Scientist: The surface our antibody covers on this bacterial phosphoribosyl transferase domain protein spans helices, strands and loops, mixing charged and hydrophobic side chains.

The target is: MVSRGGRPDLAGDALRDVHTPTLLIVGGRDELVLELNRQAQAAIPAVCELAVVPGATHLFEEPGTLERAATLARDWFLEHLVNRP

The starting antibody, numbered sequentially along each chain, is: VH: QVQLQQSGPELVRPGVSVKISCKGSGYTLISGPSHWVKQSHAESLEWIGVISRNGAFINYNQKFKDKATMTVDISSSTAYLELARLTSEDSAIYYCAREKGYSTWLAYWGQGTLVTVSS VL: DIVMTQTPKFLLVSAGDKVTITCKASQSINRDVTWYQQKPGQSPKLLIYYASRRHTGVPDRFTGSGYGTDFTFTISTVQAEDLAVYFCQQVFEYPFTFGGGTKVEIK

Co-folded model of the target and the binder:
């Protein structure tokens, strides 16, 4: 599962039921969303990584930031489809 | 339990190049990007750059763009730093470090590789 | 490039003293500062990330605080094993620049 600039914190207690490997992608300049995703990461029991894209805001409109987010998502899917134990 | 093991010290003449290795072990299947850091003396750390685990993303500190080349071998979990056209100013300890996941902070550090450039 | 101005450069203290180290960023970096400890002959070790969060296994005498440009790292009750050089680093934007370091010695 991959989220970009999302609000996984809105799931509340349901986060404890997430058992799928999860990648949370957040822009480094997107301070409020970043803090909320750190809180959500702490609540998810499955493998959950928070990937911070330096220089990116909420919409990833800065040069190279959307491409970086897409690369992170692609690499996550390949890692968890090909190299999953 | 992630461990980073760097290659041994290098003593080289000016003008040649060296290639430093940094091999990861432990639970590294989803380990994050590798960073390289130069330490010229006890109170001087300089960030050289970052390379993703599969090499698809690279960002160099512009200061080192013409000096340093970062590569990776994903099958061996090894990152490499090549330093070109060495001068005495390149004498330093070079560290590899890895992020905890994609966090941006350097949770795992190698033991360092001393590079000495002699005349 | 974001400049991290770290002060003081040197502290000589007694065991039990409070140590305070500051880093000032040349622009706002929100909470994207990390703090490292480097003991003599060792590689750096992560202590604090995201301005105030302790890395796993780091004793609670090590704390960090700050937001924006001004950041503080504190050792509440310094111990002999805390003899080290301490570094801040911003991780807000590339290149990820370090502060100039603070050498802490115990008398």

Colleague: These structures and binding effects are model predictions, and experiments might disagree.

Scientist: Take heavy-chain N to H at position 54 and Y to M at 102, with light-chain F to E at 92. N54 hydrogen-bonds to target D75, Y102 contacts target L23, A51, V52 and L72, and F92 lies against target R29. Is this variant preferred?

Colleague: Neither is predicted to bind better. H54 rests on D75 and L78, M102 keeps tyrosine's contacts and adds others, and E92 salt-bridges R29. Lost hydrogen bonds to target D75 and E35 may offset those gains.

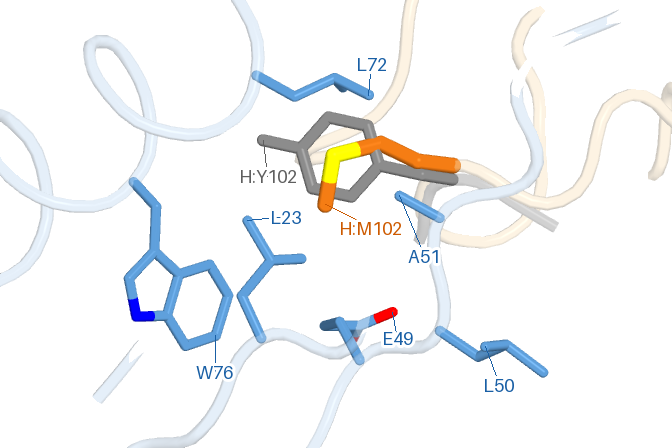
Heavy-chain Y to M at 102 near target L23, A51 and L72, with the old side chain gray, the new orange and target residues blue. These views use one predicted model apiece and draw its polar contacts as dashes; the discussion ignores those that don't recur across predictions.

Scientist: What about heavy-chain L to E at 29 and S to D at 103, with light-chain F to Y at 92? The first two graze the target, near E79 and V52 respectively; F92 touches target R29.

Colleague: Probably diminished binding, with no reliable placement. An acid near E79 might be repelled, but no substitution is isolated.

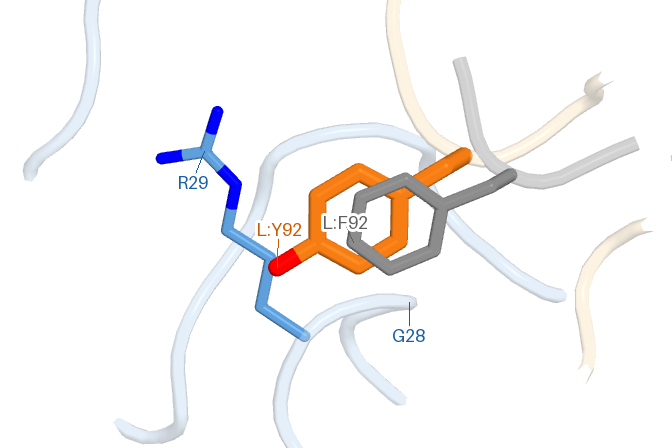
Light-chain F to Y at 92 beside target G28 and R29.

Scientist: How do heavy-chain I to H at 30 and Y to R at 102, with light-chain E to M at 93, affect the bound state? They touch target E79, the L23 patch and R29, respectively.

Colleague: It is predicted to be destabilised, its geometry uncertain. Methionine cannot keep the R29 salt bridge, and arginine may suit the hydrophobic patch poorly.

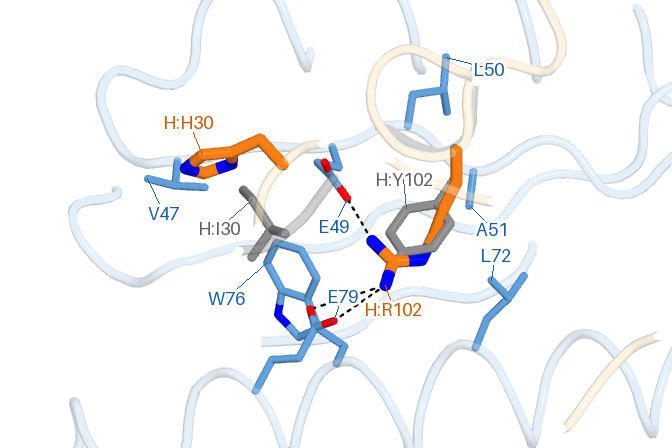
Heavy-chain Y to R at 102 and I to H at 30 near target A51, L72 and E79.

Scientist: Suppose heavy-chain Y to R at 102 comes with T to R at 104 and light-chain Y to P at 50. Y102 and T104 touch target V52; Y50 contacts target E35 and R38. Which way does binding move?

Colleague: Downward, most likely, with no trustworthy pose. Arginine at 102 is again suspect, though proline also removes a hydrogen-bonding side chain.

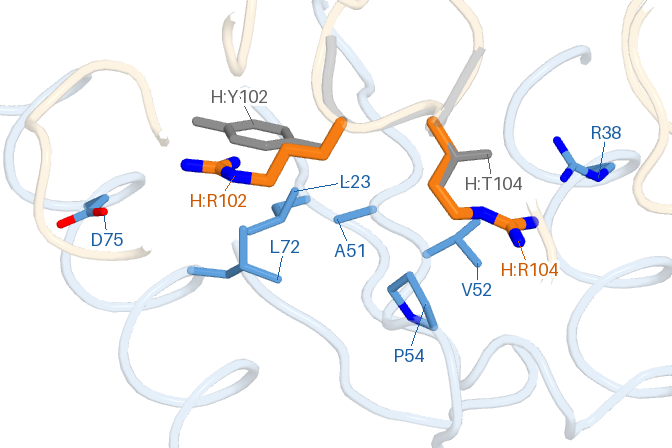
Heavy-chain Y to R at 102 and T to R at 104, overlaid on the earlier pose near target L23, V52 and P54.

Scientist: Heavy-chain I30 rests on target E79, light-chain N30 on target E31. With I to L and N to D there, is binding kept, gained or lost?

Colleague: It is expected to fall, and the placement is unresolved. Aspartate beside E31 could bring repulsion.

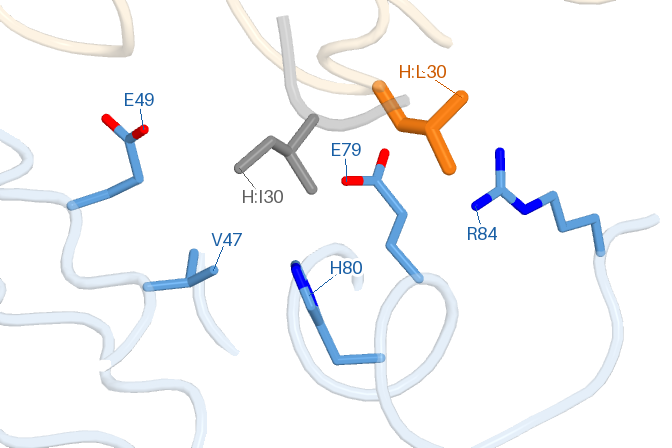
Heavy-chain I to L at 30 near target E49, E79 and H80.

Scientist: Better or worse after heavy-chain L to S at 29, A to G at 56 and S to G at 103? They only brush the target, around E79, T71 and L50 respectively.

Colleague: Neither, the model suggests. All remain marginal, which may explain the tolerance, although light-chain F92 gains a backbone hydrogen bond with target G55.

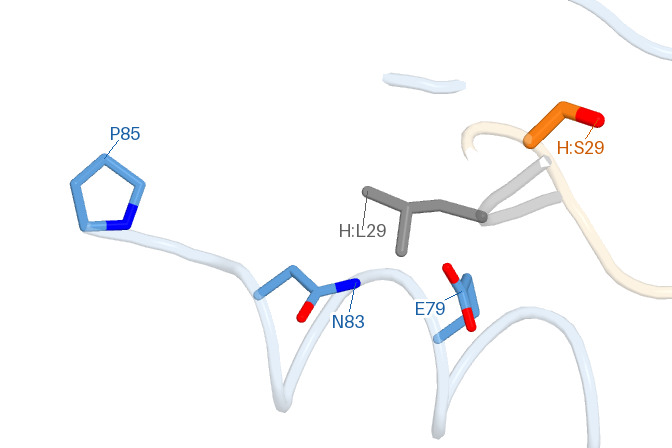
Heavy-chain L to S at 29 near target E79 and N83.

Scientist: Would heavy-chain I to L at 30, by target E79, be preferred alongside light-chain Y to V at 94, which rests on target P54?

Colleague: No, the starting design is predicted to bind better, and this variant has no dependable pose. Valine gives up an aromatic face suited to proline, though the recurring leucine could also matter.

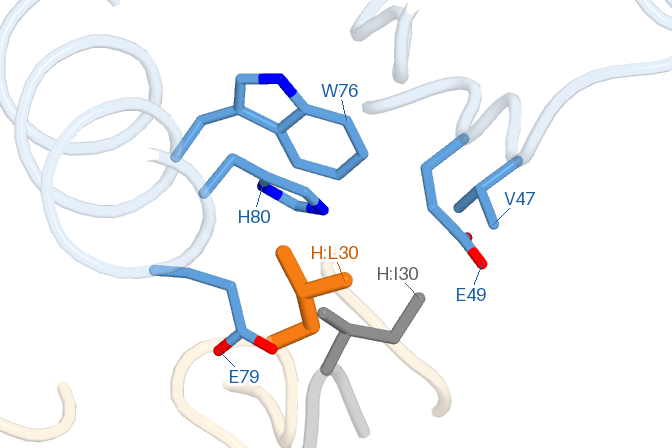
Heavy-chain I to L at 30 near target W76 and E79.

Scientist: What follows heavy-chain I to M at 30 and S to V at 103, with light-chain R to K at 31? I30 touches target E79, S103 skims target V52, and R31 salt-bridges target E31.

Colleague: Probably unchanged binding. M30 keeps E79, V103 grazes target R68, and K31 loses steady contact. Elsewhere, heavy-chain R53 switches from E79 to target D75 and heavy-chain E99 pairs with R68, perhaps compensating for lost bonds.

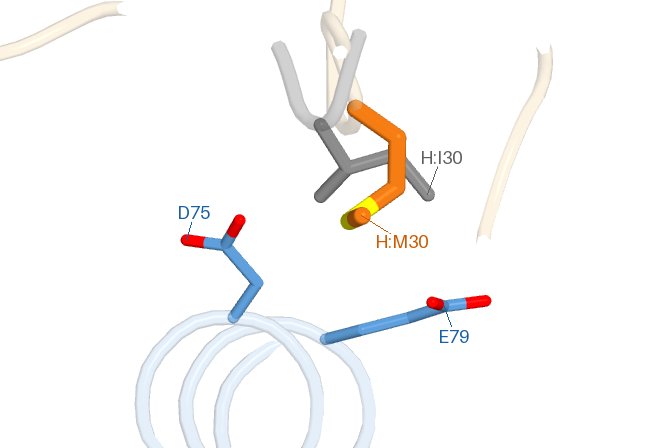
Heavy-chain I to M at 30 near target D75 and E79, with the old binder overlaid on the new pose.

Scientist: How does the complex respond to heavy-chain F to A at 57 and light-chain R to G at 31? F57 lies against target R68; R31 pairs with target E31.

Colleague: It is modelled as less stable, with no clear arrangement. Since the E31 bridge disappeared before without apparent cost, I suspect the missing ring.

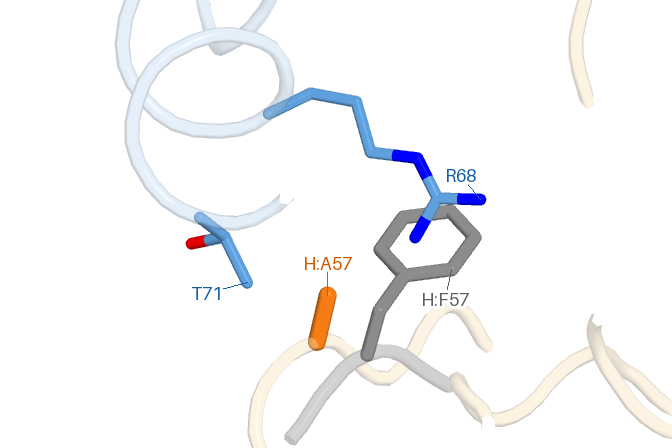
Heavy-chain F to A at 57 near target R68 and T71.

Scientist: Where does binding go with just heavy-chain S to T at 103, which grazes target L50 and V52?

Colleague: It most likely stays flat. Threonine grazes the same residues, so its extra methyl seems to find little to grip.

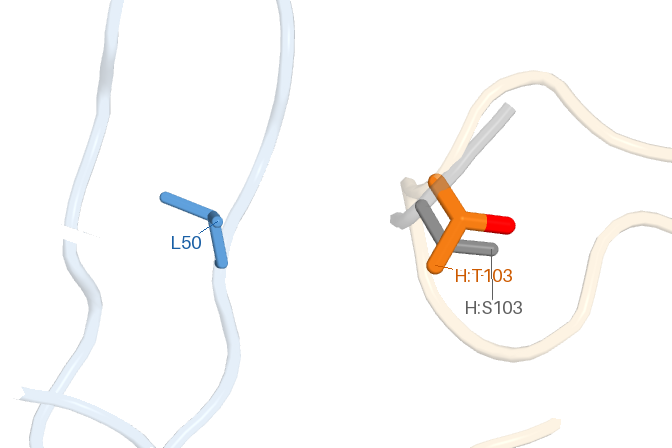
Heavy-chain S to T at 103 beside target L50.

Scientist: Does heavy-chain F to R at 57 alone, against target R68, keep, gain or lose binding?

Colleague: A loss is predicted, with no convincing pose. An aromatic ring can lie along arginine, whereas another positive charge may repel it.

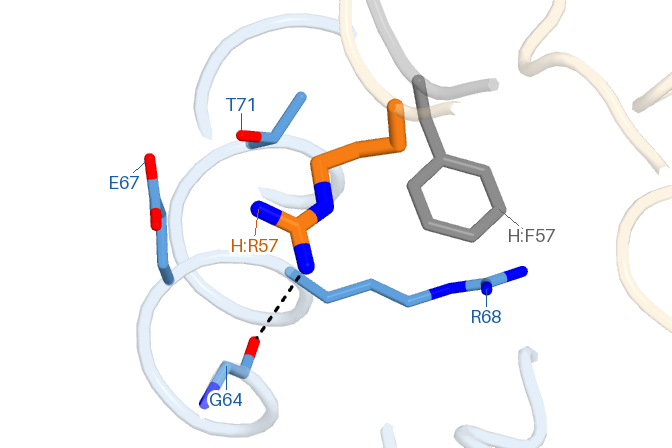
Heavy-chain F to R at 57 near target E67, R68 and T71.

Scientist: Heavy-chain N54 hydrogen-bonds to target D75. Better or worse with N to D at 54?

Colleague: Far better, by prediction, making this the best design so far. The pose shifts and D54 salt-bridges target R74. Heavy-chain R53 trades target E79 for D75, and heavy-chain E99 pairs with target R68, while heavy-chain Y102 loses its backbone bond to target V52. Matching charges along this helix probably helps, but those R53 and E99 bridges appeared earlier without a gain.

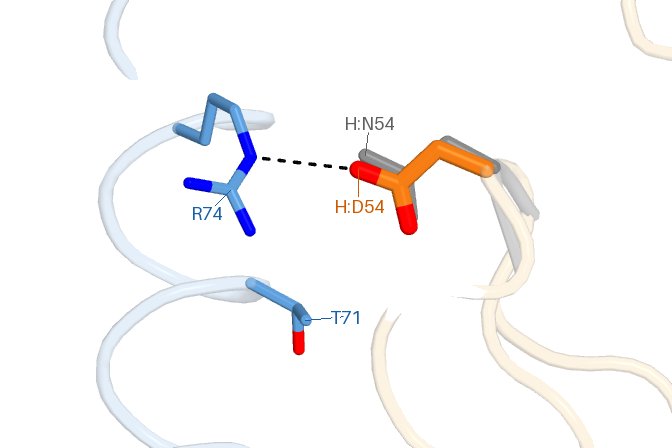
Heavy-chain N to D at 54 near target T71 and R74, with the old binder overlaid on the new pose.

Scientist: On that design, light-chain N30 only skims target G28 and E31. Is N to F at 30 preferred?

Colleague: Neither has a predicted edge. The ring settles against target R29 and E31, but covering exposed charged residues may earn little.

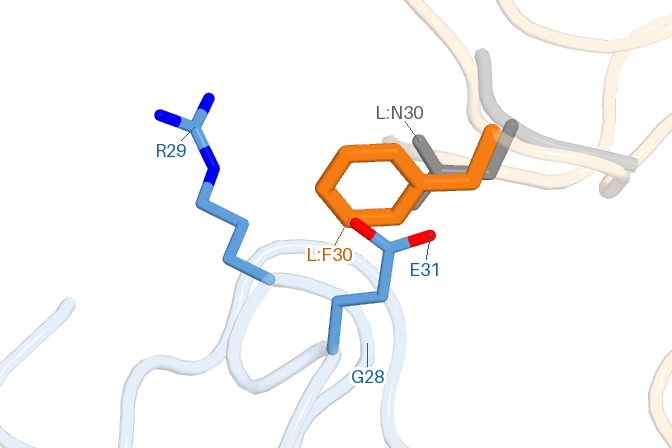
Light-chain N to F at 30 beside target G28, R29 and E31.

Scientist: What should we expect from that substitution plus light-chain R to D at 31 and heavy-chain P to A at 33? R31 now lacks a steady partner, and P33 brushes target R68.

Colleague: Probably improved binding, so all three carry forward. F30 sits as before, A33 stays marginal, and D31 salt-bridges target R38, which loses a hydrogen bond from light-chain Y50. The charge reversal is a plausible cause, though it isn't isolated.

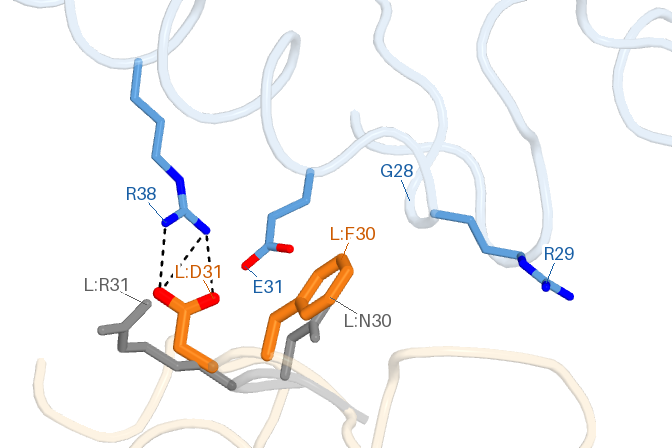
Light-chain N to F at 30 and R to D at 31 near target R29, E31 and R38.

Scientist: What do heavy-chain L to S at 29 and light-chain V to I at 91 do to that complex? L29 has no steady contact; V91 grazes target P54.

Colleague: They are predicted to stabilise it, and both join the best design so far. S29 hydrogen-bonds to target E79, and heavy-chain I30 and S31 engage target D75, while I91 remains peripheral. Serine brought no gain in its earlier combination, so any benefit may depend on the shifted pose or the accompanying substitutions.

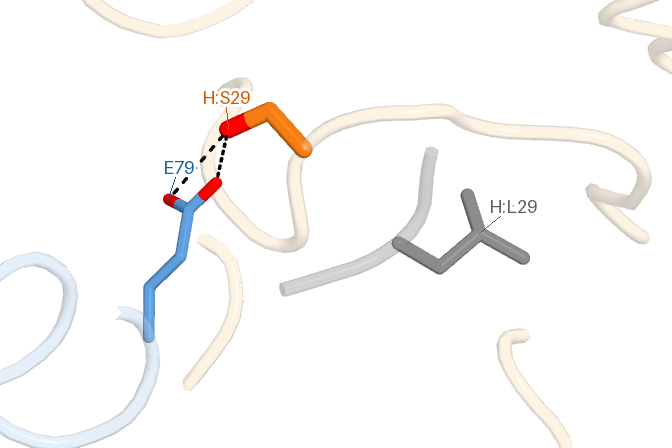
Heavy-chain L to S at 29 beside target E79, with the old binder overlaid on the new pose.

Scientist: Suppose we add heavy-chain I to V at 30 and D to T at 54. I30 touches target D75, L78 and E79; D54 now sits near the like-charged D75. Which direction?

Colleague: Downward, the model predicts. V30 no longer reaches L78, T54 finds no steady partner, and heavy-chain R53 packs less against D75. Lost packing may outweigh any relief of repulsion.

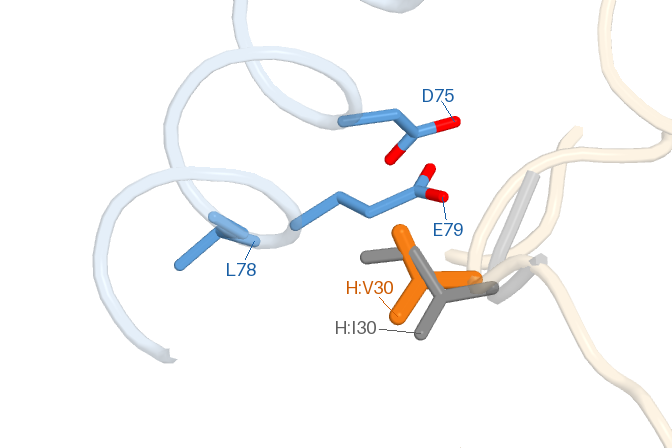
Heavy-chain I to V at 30 near target D75, L78 and E79.

Scientist: Which design is best overall?

Colleague: The one with heavy-chain S29, A33 and D54 and light-chain F30, D31 and I91, predicted to bind far better than the start, with a confidently modelled interface.

Its sequence is: VH: QVQLQQSGPELVRPGVSVKISCKGSGYTSISGASHWVKQSHAESLEWIGVISRDGAFINYNQKFKDKATMTVDISSSTAYLELARLTSEDSAIYYCAREKGYSTWLAYWGQGTLVTVSS VL: DIVMTQTPKFLLVSAGDKVTITCKASQSIFDDVTWYQQKPGQSPKLLIYYASRRHTGVPDRFTGSGYGTDFTFTISTVQAEDLAVYFCQQIFEYPFTFGGGTKVEIK

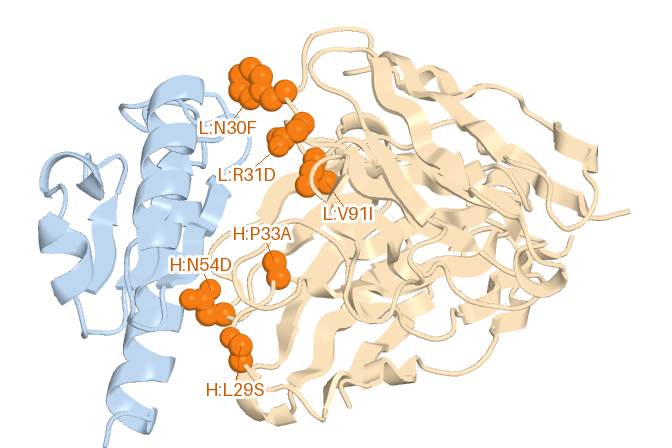
The final complex, with the target pale blue, the binder pale orange and side chains differing from the start as orange spheres.

Scientist: So what does this target want?

Colleague: The predictions favor polar partners for target D75 and E79, from heavy-chain S29, S31 and R53, with I30 reaching target L78. They favor aspartate at heavy-chain 54, although its R74 bridge doesn't persist, so the final contacts don't explain its benefit. Acids at heavy-chain 99 and light-chain 93 and 31 meet target R68, R29 and R38 respectively. Aromatics supply packing: heavy-chain F57 on target R68, heavy-chain Y102 by target L23 and W76, and light-chain Y94 and F96 on target P54. The predictions discourage arginine at heavy-chain 57 and, less certainly, arginine at heavy-chain 102, leucine or valine at heavy-chain 30, and small replacements for the rings at heavy-chain 57 and light-chain 94.